# Mutating a minibinder against nicotinamidase

The target is nicotinamidase from Neokomagataea.

Target sequence: MPSYSQAALLIIDVQNDFLPGGTLAVAGGDAIIAPINDLLKADWATIIATKDWHPVNHCSFKQHGGPWPTHCVAATHGAAFPDTLMTDKIHHIVHKGLDPKCDSYSAFFDNERIHSTGLKGLLSGLEIEELHICGLALDVCVKATIDDALENGFKVTLHSPASKGLTPDPTPLLESFSQQGVTIR

Starting minibinder sequence: GEREKAERRNRIIERMLKKGEYAALLRAAKIDAADKDPAKVKEVEDELKEQMAKGNEEKIEEIIKEVVLN

Structure prediction before any mutation:
Amino acid sequence: MPSYSQAALLIIDVQNDFLPGGTLAVAGGDAIIAPINDLLKADWATIIATKDWHPVNHCSFKQHGGPWPTHCVAATHGAAFPDTLMTDKIHHIVHKGLDPKCDSYSAFFDNERIHSTGLKGLLSGLEIEELHICGLALDVCVKATIDDALENGFKVTLHSPASKGLTPDPTPLLESFSQQGVTIR
Amino acid sequence: GEREKAERRNRIIERMLKKGEYAALLRAAKIDAADKDPAKVKEVEDELKEQMAKGNEEKIEEIIKEVVLN
């Protein structure tokens, strides 16, 4: 098994509502679970999974002015990890999007840049220097997380087989990440 | 209220445009079109995909404002 003694694996929003059958599904997103389970076998310094974790009155929902159907409501099946994800190796879960008035795409900060999720402090305390990122959606929460990771000085590797986006063609986005110094695996 | 919801939607859409999240904007526009005028969903999808392929940011914004903000 590969060893990543100074790297964290960061699994973004692999939740039932973002998978086929969910309320805000990413088409083909279930294909990333097997690659993620393979990544979970490596010897990471830590493994962190994020969850969208919304109150019922969240601003991202259509009935409250947002663009999306109701999704990832805290403590519901929609917000849960799929049964097929090997969650026993996850060391930390970071919830995001809890404030009814603000969404939080990035694993690091809300969309208004007002509140941190606490992830930066956790990574700092564990002396993590490199982030390996995967999950959903490549062109939304994963992208926002990569942008913030780079801004905060982390070395970033994106695992593209373990990531899926809303775009049918991720190539321009992957090229953009590479130009910004992200290693694409 | 309705004014607060409209202002929130506008801020969210503007953020998505600024970040270049076009696939997400397409998804949001299709959801909104299905609510308001289901017969136009295909038309909105086709026009947005065409303008996204061209990189025509002004036209994308115009279409989104027509469908989502209106």
């Amino acid at each position: 098994m590969p060893s990543y003694s100074q790297a964290a694996l960061l699994i973004i929003d692999v939740q039932n509502d973002f998978l086929p059958g969910g309320t805000l599904a990413v088409a083909g997103g279930d294909a990333i679970i097997a690659p993620i389970n393979d990544l979970l076998k490596a010897d990471w310094a830590t493994i962190i999974a994020t969850k969208d974790w919304h109150p019922v009155n969240h601003c991202s929902f259509k009935q409250h002015g947002g663009p999306w159907p109701t999704h990832c409501v805290a403590a519901t099946h929609g917000a849960a990890f799929p049964d097929t994800l090997m969650t026993d190796k996850i060391h930390h879960i970071v919830h995001k999007g809890l404030d009814p008035k603000c969404d939080s795409y990035s694993a690091f900060f809300d969309n208004e840049r007002i509140h941190s999720t606490g992830l930066k402090g956790l990574l700092s305390g564990l002396e993590i220097e490199e982030l390996h990122i995967c999950g959903l959606a490549l062109d939304v929460c994963v992208k926002a997380t990569i942008d913030d990771a780079l801004e905060n000085g982390f070395k970033v590797t994106l695992h593209s087989p373990a990531s899926k986006g809303l775009t049918p063609d991720p190539t321009p986005l992957l090229e953009s990440f590479s130009q910004q110094g992200v290693t694409i695996r | 209220g309705e004014r607060e919801k409209a202002e929130r939607r506008n801020r969210i859409i503007e953020r998505m445009l600024k970040k270049g999240e076009y696939a997400a904007l397409l998804r949001a526009a299709k959801i909104d079109a299905a609510d308001k005028d289901p017969a136009k969903v295909k038309e909105v999808e086709d026009e947005l995909k065409e303008q996204m392929a061209k990189g025509n940011e002004e036209k994308i914004e115009e279409i989104i404002k027509e469908v989502v903000l209106n």

All structures and binding effects here are computed, and only experiments could confirm them.

## E21R

What happens when a glutamate in a binder loop becomes arginine, reversing its charge?

E21R is expected to be a much weaker binder than the starting design, which remains the template, the best design so far and the basis of the next variant. E21 only grazes the target's Y105 and D139, and with R21 the binder cannot be placed reliably on the target. Arginine might seem a natural partner for D139, so these light contacts do not explain the loss.

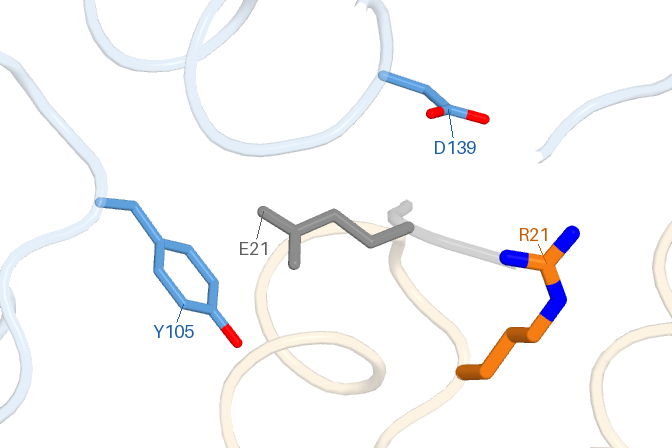
E21R is overlaid on the template's pose near Y105 and D139, with the old side chain gray, the new one orange and target residues blue. Here and below, any dashes link polar atoms that lie close in one sampled model; the description keeps to bonds found in a majority of the models.

## R9W + A23L

How does the binder fare with tryptophan at position 9 in helix 1 and leucine at position 23 in helix 2?

The prediction is for much weaker binding, so neither mutation is kept. In the template, R9 rests against the target's G65, and A23 against its L166 and T167. The variant has no dependable bound arrangement. Either a rigid ring replacing flexible arginine or a larger side chain replacing alanine could spoil the fit, but their effects cannot be separated.

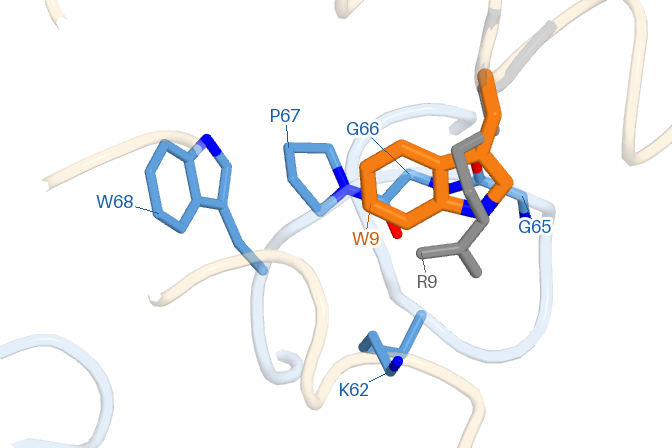
R9W is overlaid on the template's pose beside target residues K62, G65, G66, P67 and W68.

## R9D

What does a short, acidic side chain do at binder position 9?

This variant is also expected to bind far more weakly and is dropped. R9 lies against G65 in a target loop, whereas the model cannot settle on a position for the D9 binder. Glycine offers mostly backbone, and aspartate has neither arginine's reach nor its ability to donate hydrogen bonds to backbone carbonyls, which may be why it suits this spot poorly.

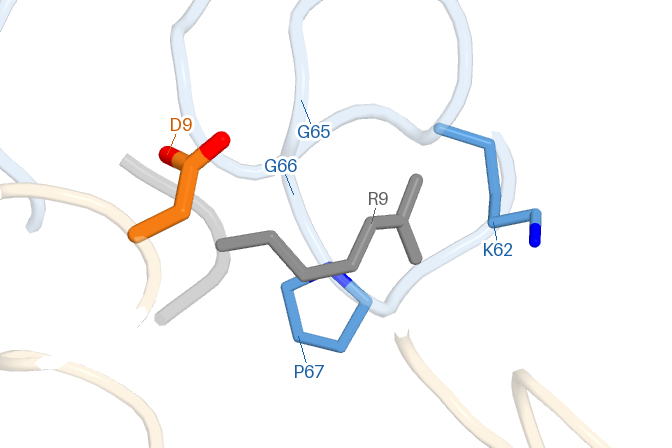
R9D is shown on the template's pose with target residues K62, G65, G66 and P67.

## K5L

What follows when a lysine early in helix 1 becomes leucine?

K5L is expected to be a stronger binder and becomes the template. K5 hydrogen-bonds to the backbone of the target's Q63 and touches Q63, H64 and G65. L5 keeps only the contact with H64 and G65, and the binder's R15 also loses touch with the target's Y105. The shrinking contacts do not account for the gain. Possibly leucine, which favors helices, covers this surface without the cost of pulling a charged group away from water.

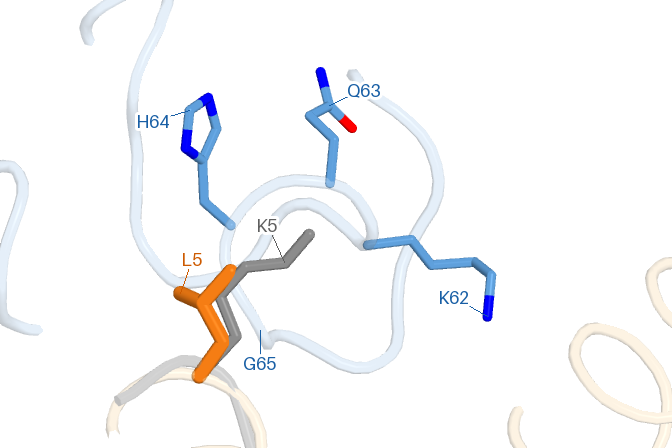
K5L is shown next to target residues K62, Q63, H64 and G65.

## R3K + I13M

What is the effect of two conservative swaps in helix 1, one basic and one hydrophobic?

A much stronger binder is predicted, and both mutations enter the template. Neither position touches the target consistently, before or after. The differences appear elsewhere: the binder's R9 gains contact with the target's K62 and its M16 with P67, while its R8, A24 and I31 lose contact with C59, W68 and K62, respectively. This suggests an indirect effect on how the helices sit, though neither mutation can be credited alone.

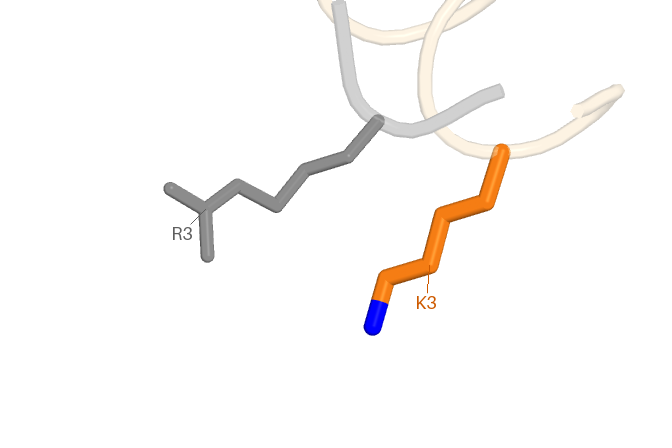
R3K is shown with the old binder overlaid on the new pose and no target residue close enough to draw.

## R8M

How does uncharged methionine compare with arginine at position 8 of helix 1?

R8M is expected to bind much more weakly, leaving the template unchanged. R8 only brushes the target's H64 and G65, yet without it no trustworthy complex emerges. Such slight contact is a poor explanation for so large an effect. Arginine's charge or polar tip may matter in a way the contacts do not reveal.

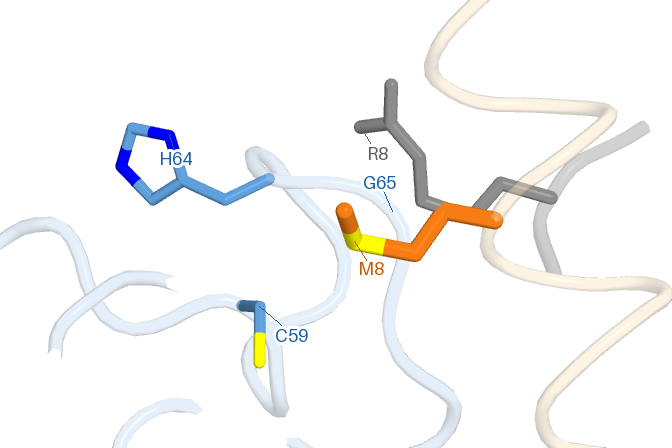
R8M is shown near target residues C59, H64 and G65.

## R8L + R27N + D32M

What if three charged residues, one in helix 1 and two in helix 2, turn neutral?

Predicted binding falls sharply, and the variant is set aside with its position on the target unresolved. In the template, R8 skims the target's H64 and G65, R27 hydrogen-bonds to the A25 backbone and lies against W68, and D32 forms a salt bridge with K62. Asparagine may be too short to stand in for R27, and methionine cannot form a salt bridge. Since replacing R8 alone is already costly, the other mutations' share is unknown.

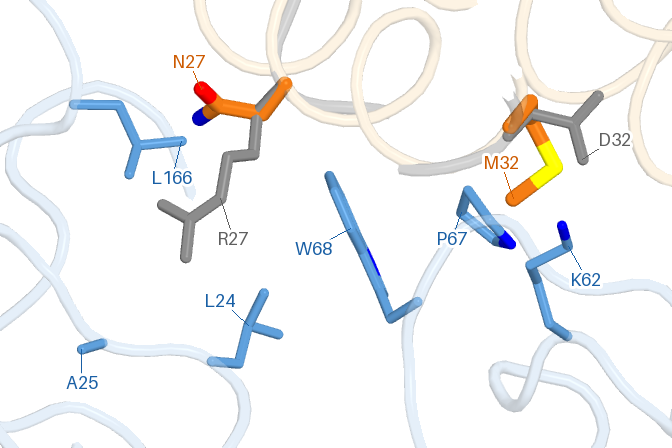
R27N and D32M are overlaid on the template's pose among target residues L24, A25, K62, P67, W68 and L166.

## R9Y + I12M + A28F

How do an aromatic ring in each helix and a methionine at position 12 affect binding?

The result is expected to be a far weaker binder, and the template stands. R9 by now hydrogen-bonds to the backbone of the target's K62 and lies along K62, G66 and P67, while its own backbone bonds to G65. The binder's I12 touches P67, and its A28 touches W68. The variant yields no credible docking. Lost arginine interactions or crowding by phenylalanine are plausible causes, but neither is isolated.

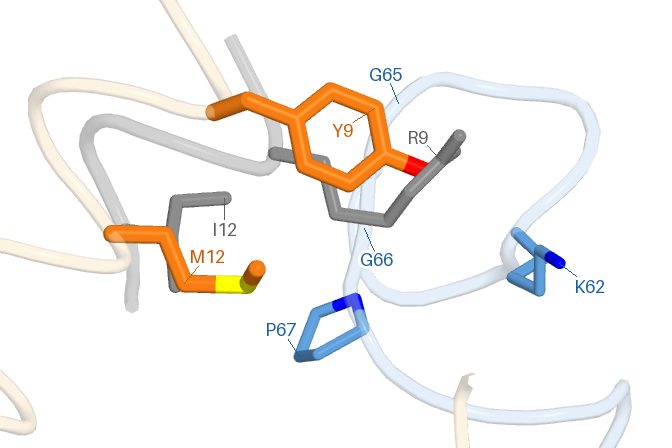
R9Y and I12M are shown on the template's pose beside target residues K62, G65, G66 and P67.

## I12Q + A23P + D32E

What comes of combining a polar residue at position 12, a proline at 23 and a longer acid at 32?

Together they are expected to give a stronger binder, and all three are carried forward. Where I12 touches the target's P67, Q12 hydrogen-bonds to the backbone of C59 and G65, a good use of an amide beside an exposed loop. P23 keeps alanine's contact with L166 and trades T167 for D139; proline is often well tolerated near the start of a helix. E32 preserves the salt bridge with K62.

Elsewhere, the binder's K19 gains a hydrogen bond to the target's N111 backbone, L5 regains Q63 and A24 regains W68, while I31 loses P69. The glutamine's bonds may help, but the gain belongs to the combination.

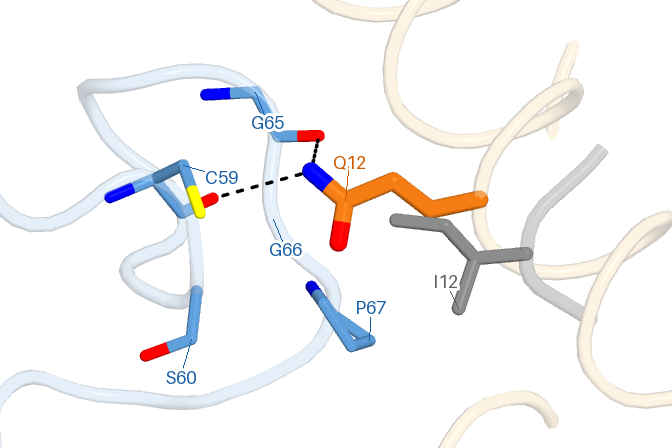
I12Q is shown with target residues C59, S60, G65, G66 and P67.

## M13L + R15Y + A28V

How does the template respond to leucine and tyrosine in helix 1 along with valine in helix 2?

The variant is predicted to bind much more weakly and is not adopted. M13 grazes the target's P67, while L13 makes no lasting contact. R15 has a salt bridge with the target's E112, which Y15 gives up to lie against Y105 and N111. V28 touches P67 as well as alanine's partner, W68.

The binder's R8 gains contact with C59 and a bond to the H64 backbone, and its P23 reaches T167, but L5 loses Q63 and G65. New contacts evidently do not guarantee improvement. The missing salt bridge or the extra bulk at 28 could be responsible.

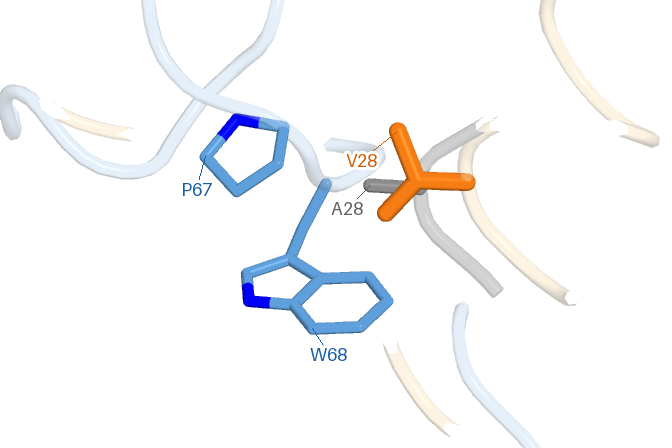
A28V is shown beside target residues P67 and W68.

## A28L

What does leucine do in place of alanine at position 28 of helix 2?

A28L is expected to be a much weaker binder, so alanine stays. A28 sits against the target's W68, and with L28 the binding mode becomes uncertain. Leucine is just as comfortable in a helix, so size is the likelier problem. Limited room beside the tryptophan would also fit the results for the variants containing A28F and A28V.

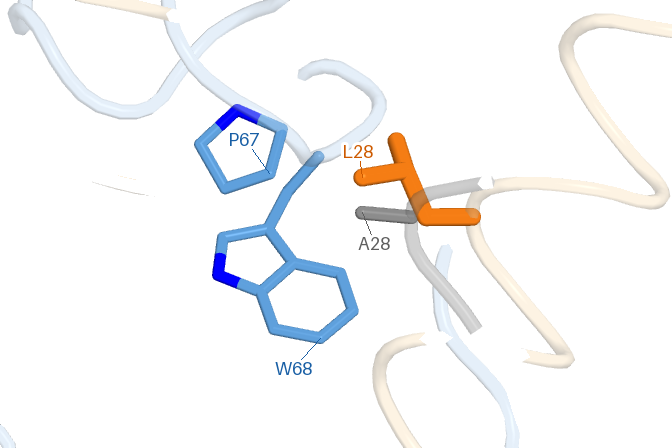
A28L is shown with target residues P67 and W68.

## L5Y + R8S + I31V

What happens when position 5 grows while positions 8 and 31 shrink?

Much weaker binding is expected, and the template is retained. L5 covers the target's Q63, H64 and G65, R8 touches G65, and I31 leans on W68. None of these contacts can be followed in the variant, whose placement is unreliable. Tyrosine could be too bulky and valine too short, although the loss of R8 might be enough by itself.

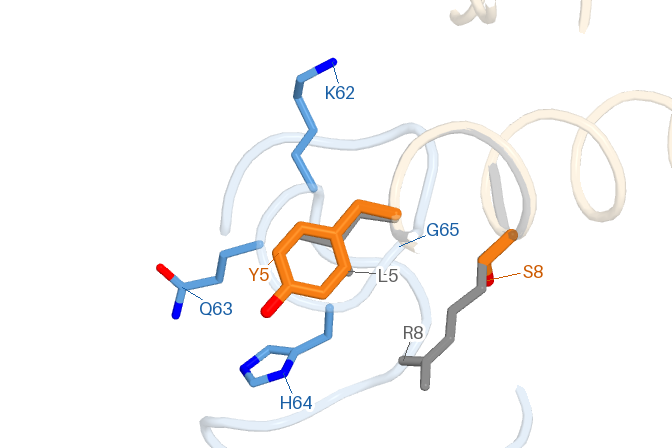
L5Y and R8S are overlaid on the template's pose near target residues K62, Q63, H64 and G65.

## R9Y

How does tyrosine at binder position 9 perform as the only mutation?

On its own, R9Y is expected to make a far weaker binder, and it is discarded. R9 hydrogen-bonds to the backbone of the target's K62 and G66 and stretches along K62, G66 and P67, despite the nearby positive charge of K62. With Y9, the model finds no convincing complex. Arginine's long, flexible chain and hydrogen-bond donors seem to suit this loop in a way that tyrosine, tryptophan and aspartate do not.

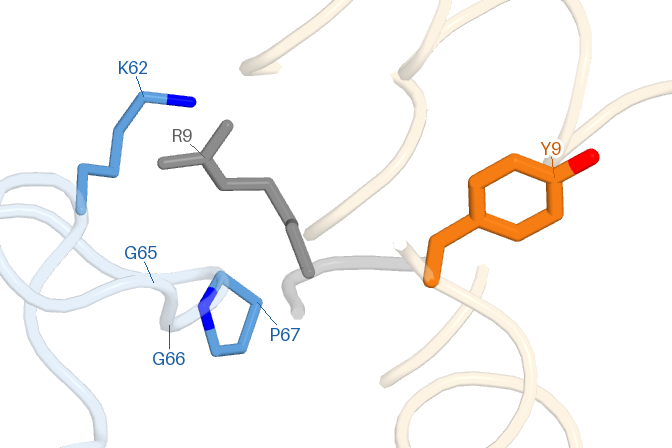
R9Y is shown on the template's pose with target residues K62, G65, G66 and P67.

## L5Y + R9N + K19I

What is the outcome of placing tyrosine, asparagine and isoleucine along helix 1?

This combination is predicted to be a much weaker binder and is not kept. It replaces L5 against the target's Q63 to G65, R9 with its bonds to the K62 and G66 backbone, and K19 with its bond to the N111 backbone. No well-defined complex remains. Asparagine can donate hydrogen bonds but may not reach, and isoleucine's side chain cannot donate any. The result agrees with the other R9 replacements without singling out a cause.

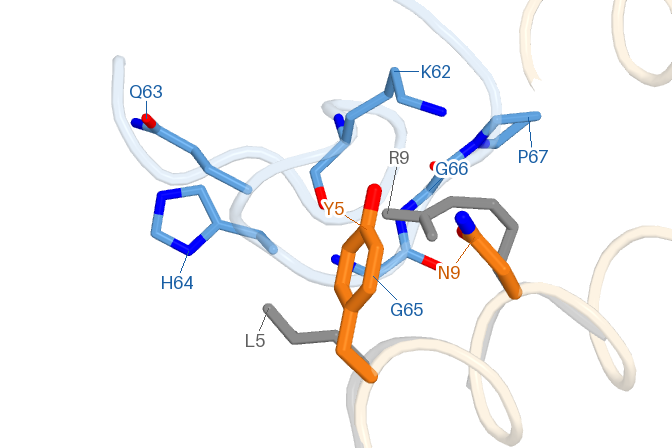
R9N and L5Y are overlaid on the template's pose beside the target loop from K62 to P67.

## D35Q

What if the aspartate at position 35 of helix 2 becomes a neutral glutamine?

D35Q is expected to bind far more weakly, so D35 remains. The aspartate forms a salt bridge with the target's K62, and the Q35 variant cannot be positioned with any certainty. Glutamine is polar but cannot balance lysine's charge. The binder's E32 is still present, which suggests that one acid here is not enough.

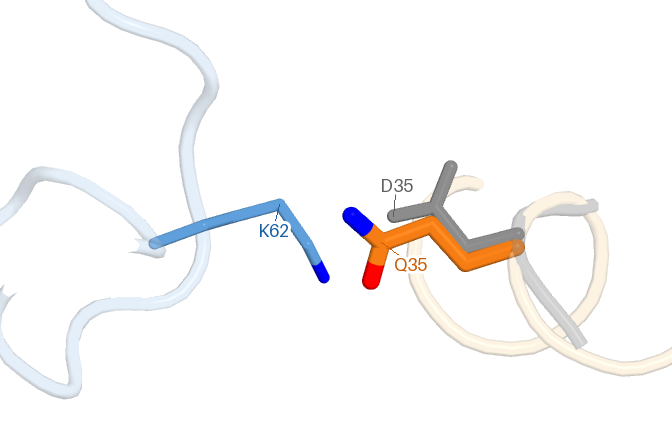
D35Q is shown on the template's pose next to target residue K62.

## The resulting design

The best design overall carries R3K + K5L + I12Q + I13M + A23P + D32E. It is expected to be a much stronger binder than the starting design, and its interface is modelled with confidence.

Final sequence: GEKELAERRNRQMERMLKKGEYPALLRAAKIEAADKDPAKVKEVEDELKEQMAKGNEEKIEEIIKEVVLN

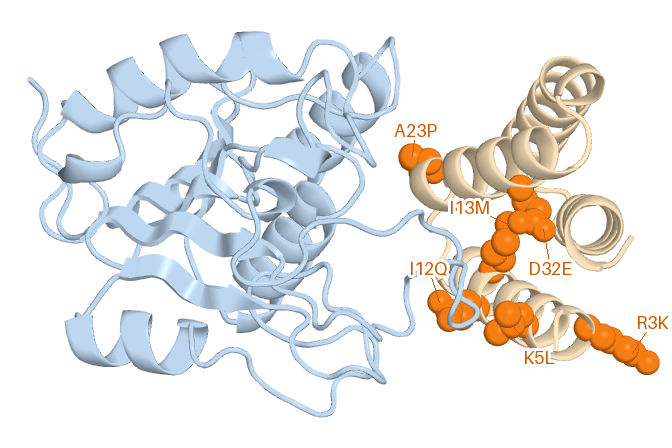
The final complex shows the target in pale blue, the binder in pale orange and side chains that differ from the start as orange spheres.

## What this target wants

The predictions favor a binder that grips the target loop from C59 to W68. Along helix 1, that means leucine at 5 over Q63 to G65, arginines at 8 and 9, and glutamine at 12, with R9 and Q12 bonding to the loop's backbone. Farther along, the binder's R15 pairs with the target's E112, K19 bonds to N111, and E21 rests against Y105.

The target's W68 is surrounded by the binder's M16, A24, R27, A28 and I31, with alanine preferred at 28. R27 also bonds to the backbone of the target's L24 and A25, and P23 meets D139 and L166. Acids at binder positions 32 and 35 pair with K62. K3 and M13 are favored as a pair, apparently indirectly, and Q12, P23 and E32 are supported only as a group.

The predictions argue against replacing R8 or R9, enlarging A28, neutralizing D35 or putting arginine at 21. Even a lightly touching residue can matter, and added hydrophobic bulk is no dependable substitute for these charged side chains.